User: Which surface does this nanobody cover on its target, a predicted AAA-ATPase from Bacteroides caccae, possibly just one domain of it?

Target: MEKLEKDWVKYPVLHLDLNTEKYDIPESLENKLNGALVEWEKMYGAESSGKSLAMRFEGIIKRACRQEGQRVVILVEEYDKPMLQAIGDDALQKSFRNTLEAFYGALKS

Starting nanobody: QVQLVESGGGLVQAGGSLRLSCAASGRTDSIAIMGWFRQAPGKERDIVAAITWRGGDTYYADSVKGRFTISRDNAKNTVYLQMNSLKPEDTAVYYCNAMSFYHDTAKWEDSWGQGTQVTVSS

A model of the two together, with the target as the first chain:
Amino acid sequence: MEKLEKDWVKYPVLHLDLNTEKYDIPESLENKLNGALVEWEKMYGAESSGKSLAMRFEGIIKRACRQEGQRVVILVEEYDKPMLQAIGDDALQKSFRNTLEAFYGALKS
Amino acid sequence: QVQLVESGGGLVQAGGSLRLSCAASGRTDSIAIMGWFRQAPGKERDIVAAITWRGGDTYYADSVKGRFTISRDNAKNTVYLQMNSLKPEDTAVYYCNAMSFYHDTAKWEDSWGQGTQVTVSS
């Protein structure tokens, strides 16, 4: 008997890389996050309009888990990039902190 | 949490150099950015320089560009500020800062050292 029943567990991966953008206004981070959500919604469906970035992310995760029948791996790279770019601008830094906290909060739901 | 201990401050003549060190301990795996801020008497605490923990990207305030260099040694959980061509206006208490993101709570947290005095005499 071959080892066909010992298939490795393949986790679906939601990958976001924040390294590739210039983050100089609140909209720049939000637009990058929205772009990722749009791509993931093409794969896992979308909910009603009017939801926040965090609510959309949570819905994507739940739908991906249902479709794949297992947990989803979330890989977010270079989240320190927007924070460094905002370090001399307290208002922008606070905005980016709030946005990232809200977005990542979906992972704790 | 993250604890920070600065060292290397002191009194130096204008044109001289100092090297500050900041050792981090605790949940150092959560550090995203380390940096140096300074506060002169009667003024707000201002950013001097910062470095990303993983990528090594740097930021410098205009007032210190070309004179100060921030660097890191991740194996020692330590960040350095090399201060060259010091001027009397660089006189301040220098504070090490770590900006940490804790994935388990999805929260940013700032950690601060106790401060080290740098005095540049004319």

Expert: It covers a mostly helical patch, where the target's Y79, M83, L84, I87 and Y104 offer hydrophobic surface alongside the charged R97, E101 and K108. Numbering is sequential along each chain, not by an antibody scheme. All structures and effects here are model predictions, untested by experiment.

User: What does H103→W in the binder's CDR3 do?

Expert: It is predicted to be helpful. Histidine lies against the target's Y79 and Y104; tryptophan keeps both and also reaches L107. Its larger ring probably covers more of this hydrophobic patch. This mutant becomes the parent sequence, the best so far and the basis for further mutations.

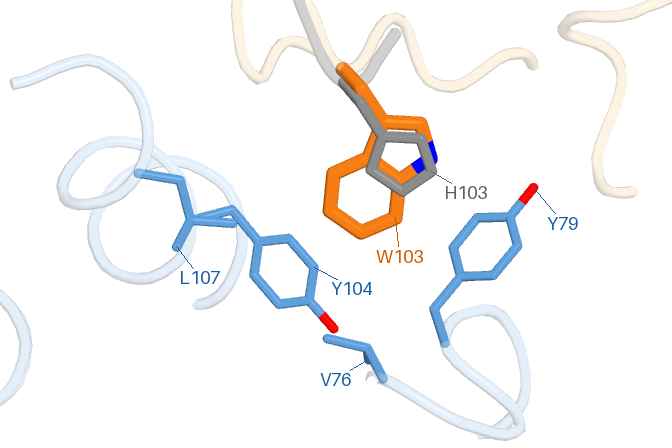
H103→W with the target's Y79, Y104 and L107; in close-ups the old side chain is gray, the new one orange and target residues blue. Only one of the repeated predictions is pictured each time, with dashes for its possible hydrogen bonds; the description keeps to bonds found in a majority of the models.

User: And A106→G in the same loop?

Expert: That is expected to hurt, so alanine stays. Its methyl group rests on the target's Y104, whereas glycine only grazes the target's E101 and K108. Lost packing or a floppier loop could account for the cost.

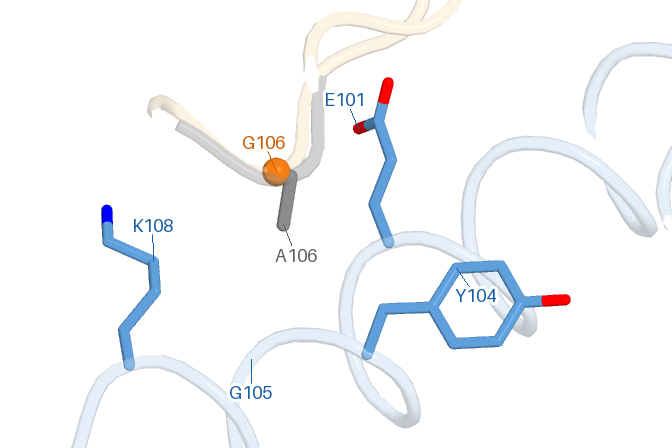
A106→G with the target's E101, Y104 and K108.

User: What about A32→P in CDR1 with F101→S in CDR3?

Expert: The pair is predicted to be very harmful and is dropped. In the parent sequence both residues touch the target's Y79, and the phenylalanine also meets its Y104. The mutant cannot be placed reliably on the target, so its contacts are unknown. Either removing the ring or constraining CDR1 could be responsible.

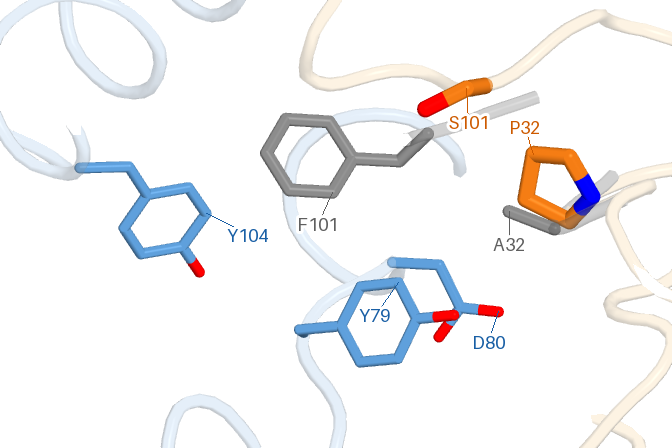
A32→P and F101→S with the target's Y79, D80 and Y104.

User: How does W103→P fare with W108→F, both in CDR3?

Expert: Together they are expected to hurt, and both tryptophans stay. Proline makes no lasting contact, giving up the target's Y79, Y104 and L107. Phenylalanine keeps the target's M83, R97 and E101, trading Y79 for L100. The vacated patch is a plausible cause, though the mutations aren't separated.

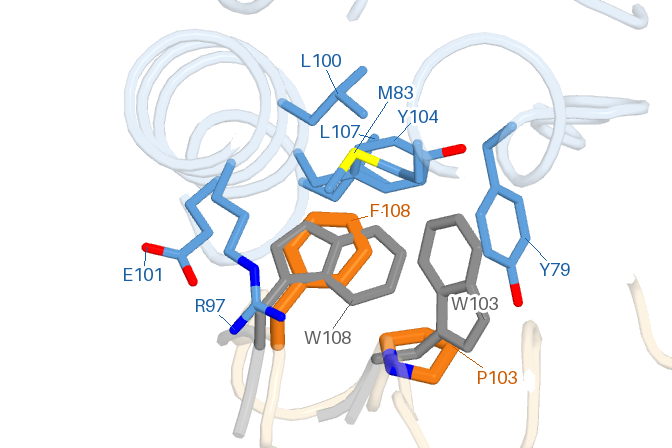
W103→P and W108→F with the target's Y79, M83, R97 and Y104.

User: Suppose CDR3 takes F101→W and K107→N.

Expert: This combination is predicted to be helpful and becomes the parent sequence. Tryptophan retains phenylalanine's contacts with the target's Y79 and Y104 and adds the target's E101. Asparagine only brushes that glutamate, where lysine forms a salt bridge. The larger ring may outweigh the lost bridge, but neither mutation is assessed alone.

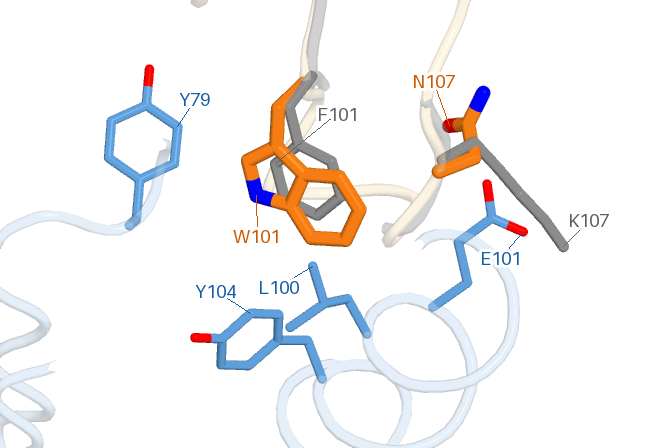
F101→W and K107→N with the target's Y79, E101 and Y104.

User: What happens with I33→Y in CDR1 plus N107→K?

Expert: They are expected to help, and both are carried forward. Isoleucine touches the target's M83 and L84; tyrosine lies against L84 and I87 and hydrogen-bonds to Q93. Lysine restores the salt bridge to the target's E101, and the binder's R54 gains one to the target's D80. Either mutation, or both, may supply the benefit.

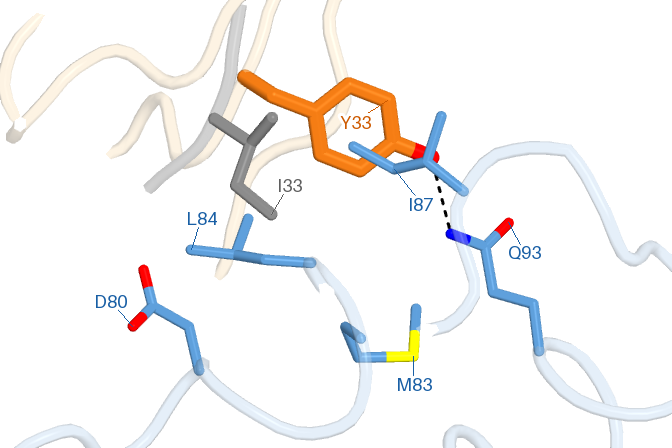
I33→Y with the target's M83, L84, I87 and Q93.

User: And Y33→I together with W108→F?

Expert: The prediction is that they are harmful, so the parent sequence stands. Isoleucine returns to the target's M83 and L84, losing I87 and the Q93 hydrogen bond. Phenylalanine lacks tryptophan's contact with the target's D80 and its backbone hydrogen bond to R97. Both smaller side chains may contribute.

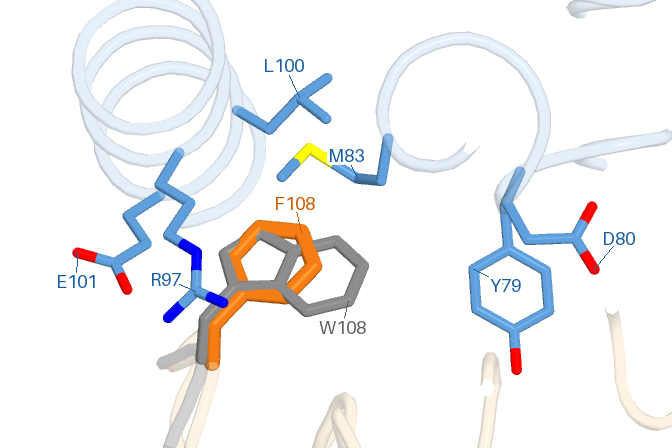
W108→F with the target's D80, M83, R97, L100 and E101.

User: What does Y33→L do alone?

Expert: It is expected to hurt, and tyrosine is retained. Like isoleucine, leucine settles on the target's M83 and L84 without reaching I87 or bonding to Q93. The binder's R54 also loses its salt bridge. This suggests that tyrosine's reach and hydroxyl offer something plain hydrophobicity doesn't.

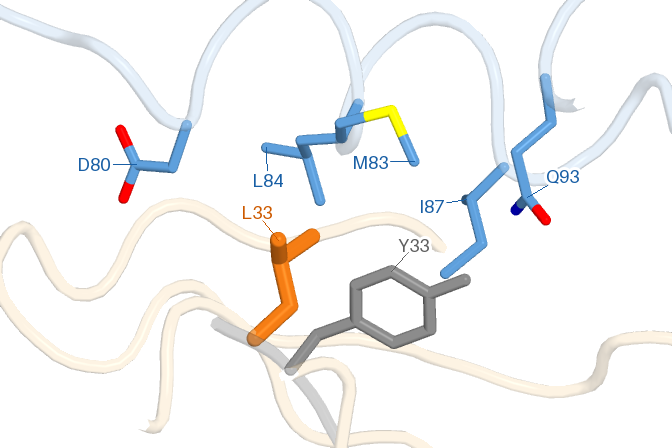
Y33→L with the target's M83, L84, I87 and Q93.

User: How about T105→S with W108→F in CDR3?

Expert: This mutant is predicted to be harmful and is set aside. Threonine's backbone hydrogen-bonds to the target's K108, which serine hardly meets. Phenylalanine keeps tryptophan's backbone bonds here but loses the target's D80. Threonine's branching may steady the loop, though its share of the effect is unknown.

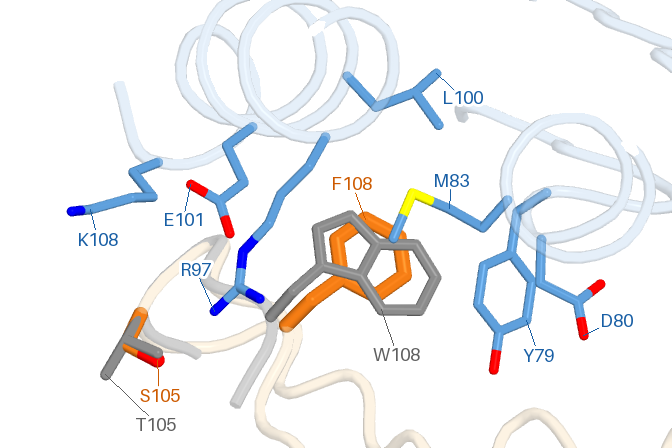
T105→S and W108→F with the target's D80, R97, E101 and K108.

User: What if Y33→I is combined with W103→P?

Expert: That is expected to hurt badly, and neither is kept. Isoleucine touches the target's D80, M83 and L84 but gives up I87 and the Q93 hydrogen bond. Proline again leaves the target's Y79, Y104 and L107. Weakening both ends of the interface at once may explain the size of the loss.

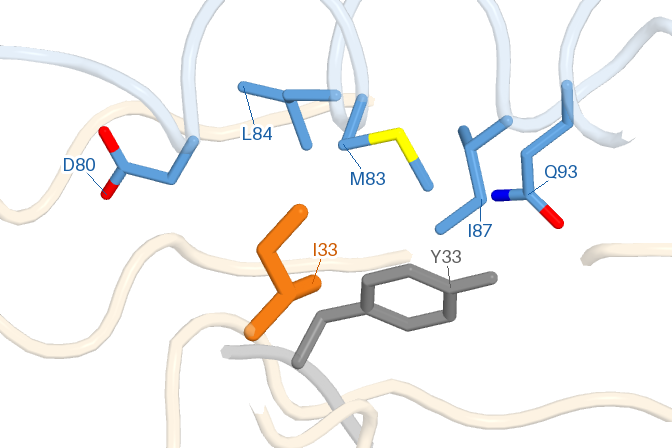
Y33→I with the target's D80, M83, L84, I87 and Q93.

User: What is the effect of A50→K in CDR2?

Expert: It is predicted to be very harmful, so alanine remains. Both residues touch the target's I87, and the binder's R54 loses a hydrogen bond to the target's Y79. These contacts hardly explain so large an effect. A long, charged side chain may fit poorly beside that hydrophobic isoleucine.

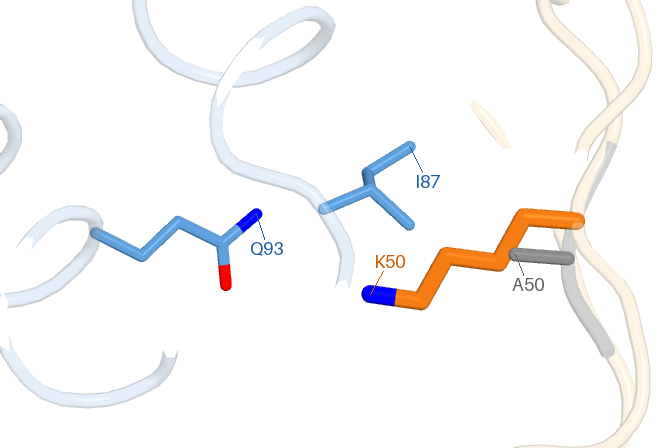
A50→K with the target's I87 and Q93.

User: And W103→M?

Expert: Methionine is expected to hurt and isn't adopted. It merely skims the target's K108, leaving the Y79, Y104 and L107 patch that tryptophan covers. Although hydrophobic, a flexible chain seems a poor substitute for a broad, flat ring.

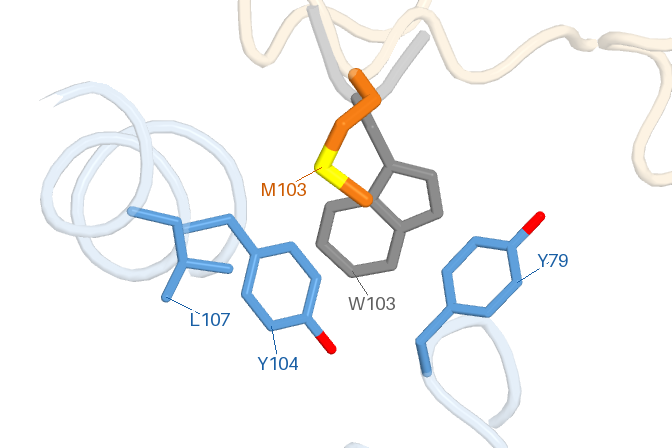
W103→M with the target's Y79, Y104 and L107.

User: What does W108→L do?

Expert: The mutation is predicted to be strongly harmful, and tryptophan stays. Leucine keeps the target's M83 and R97 and the backbone bond to E101. It loses packing against the target's D80, L100 and E101, plus the backbone bond to R97. It is probably too small to span this site.

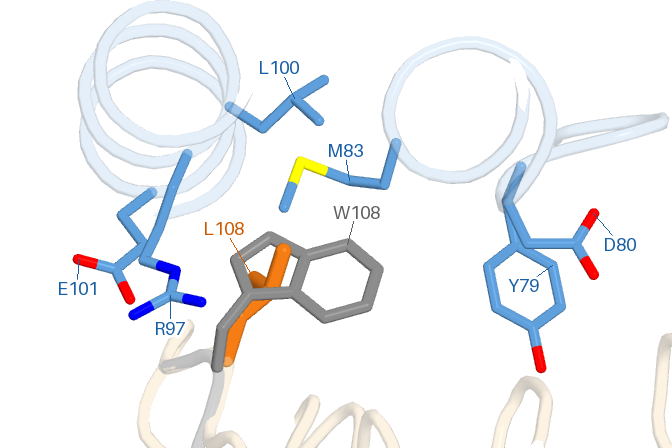
W108→L with the target's D80, M83, R97, L100 and E101.

User: How does W108→H compare with the parent sequence?

Expert: It is expected to hurt, though less than leucine, and is also dropped. Histidine preserves most of tryptophan's packing and adds a hydrogen bond to the target's E101, but loses D80 and the backbone bond to R97. The binder's R54 also loses its polar contacts. A small ring seems only a partial replacement.

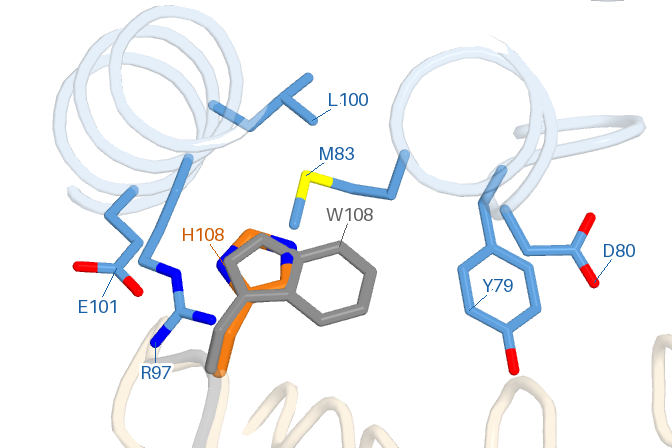
W108→H with the target's D80, M83, R97, L100 and E101.

User: What about D104→E in CDR3?

Expert: It is predicted to be harmless, with no real gain, so the parent sequence is unchanged. Either acid makes only glancing contact with the target's K108, so the extra length presumably matters little.

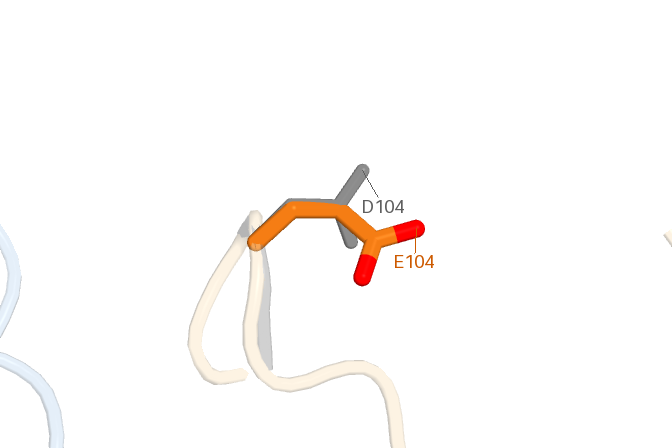
D104→E, with no target residue close enough to be drawn.

User: And K107→E?

Expert: Reversing the charge is expected to hurt, so lysine stays. Its salt bridge to the target's E101 disappears, and the new glutamate scarcely touches that residue, plausibly because like charges repel. The binder's R54 also loses its bonds to the target's Y79 and D80.

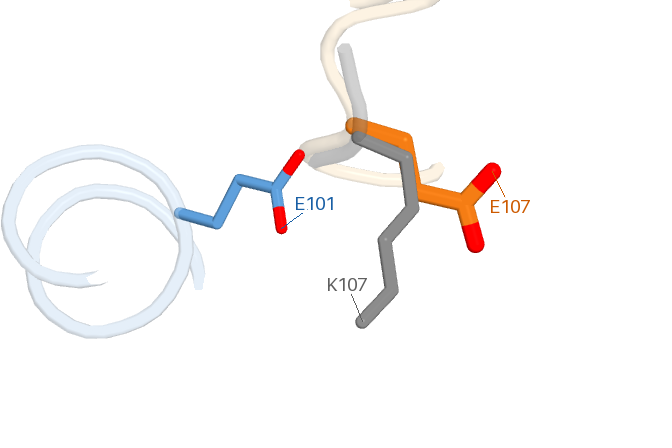
K107→E with the target's E101.

User: Which design comes out best, and what does this target want from a binder?

Expert: The best carries I33→Y, F101→W and H103→W. It is predicted to be far better than the start, with a confidently modelled interface.

Final nanobody: QVQLVESGGGLVQAGGSLRLSCAASGRTDSIAYMGWFRQAPGKERDIVAAITWRGGDTYYADSVKGRFTISRDNAKNTVYLQMNSLKPEDTAVYYCNAMSWYWDTAKWEDSWGQGTQVTVSS

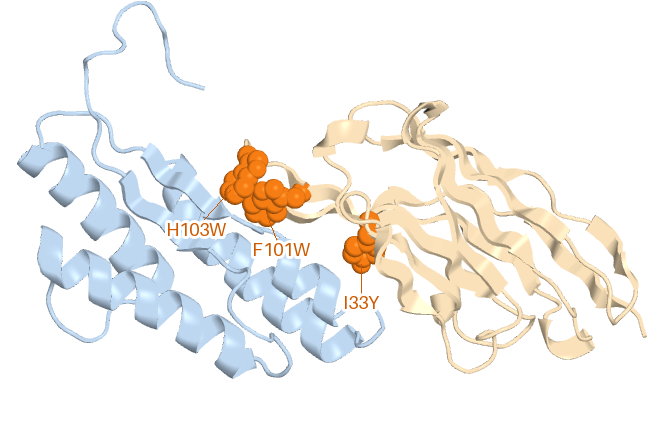
The whole final complex, with the target pale blue, the binder pale orange and side chains that differ from the start as orange spheres.

The predictions favor large aromatic side chains on the binder. Its W103 covers the target's Y79, Y104 and L107, while its W108 spans the target's D80, M83, R97, L100 and E101. Tyrosine at binder position 33 combines packing against the target's L84 and I87 with a hydrogen bond to Q93. Tryptophan at binder position 101 also meets the target's tyrosines, although its benefit is seen only in combination.

Around these rings, the favored design has complementary charges: binder K107 with target E101, binder R54 with target D80, and binder D110 with target R97. Of these, only position 107 is varied. Alanine suits binder positions 50 and 106, and position 104 accepts either acid.

In the binder, the predictions argue against replacing the rings at 33, 103 and 108 with smaller or aliphatic side chains, and against lysine at 50, glycine at 106 or glutamate at 107.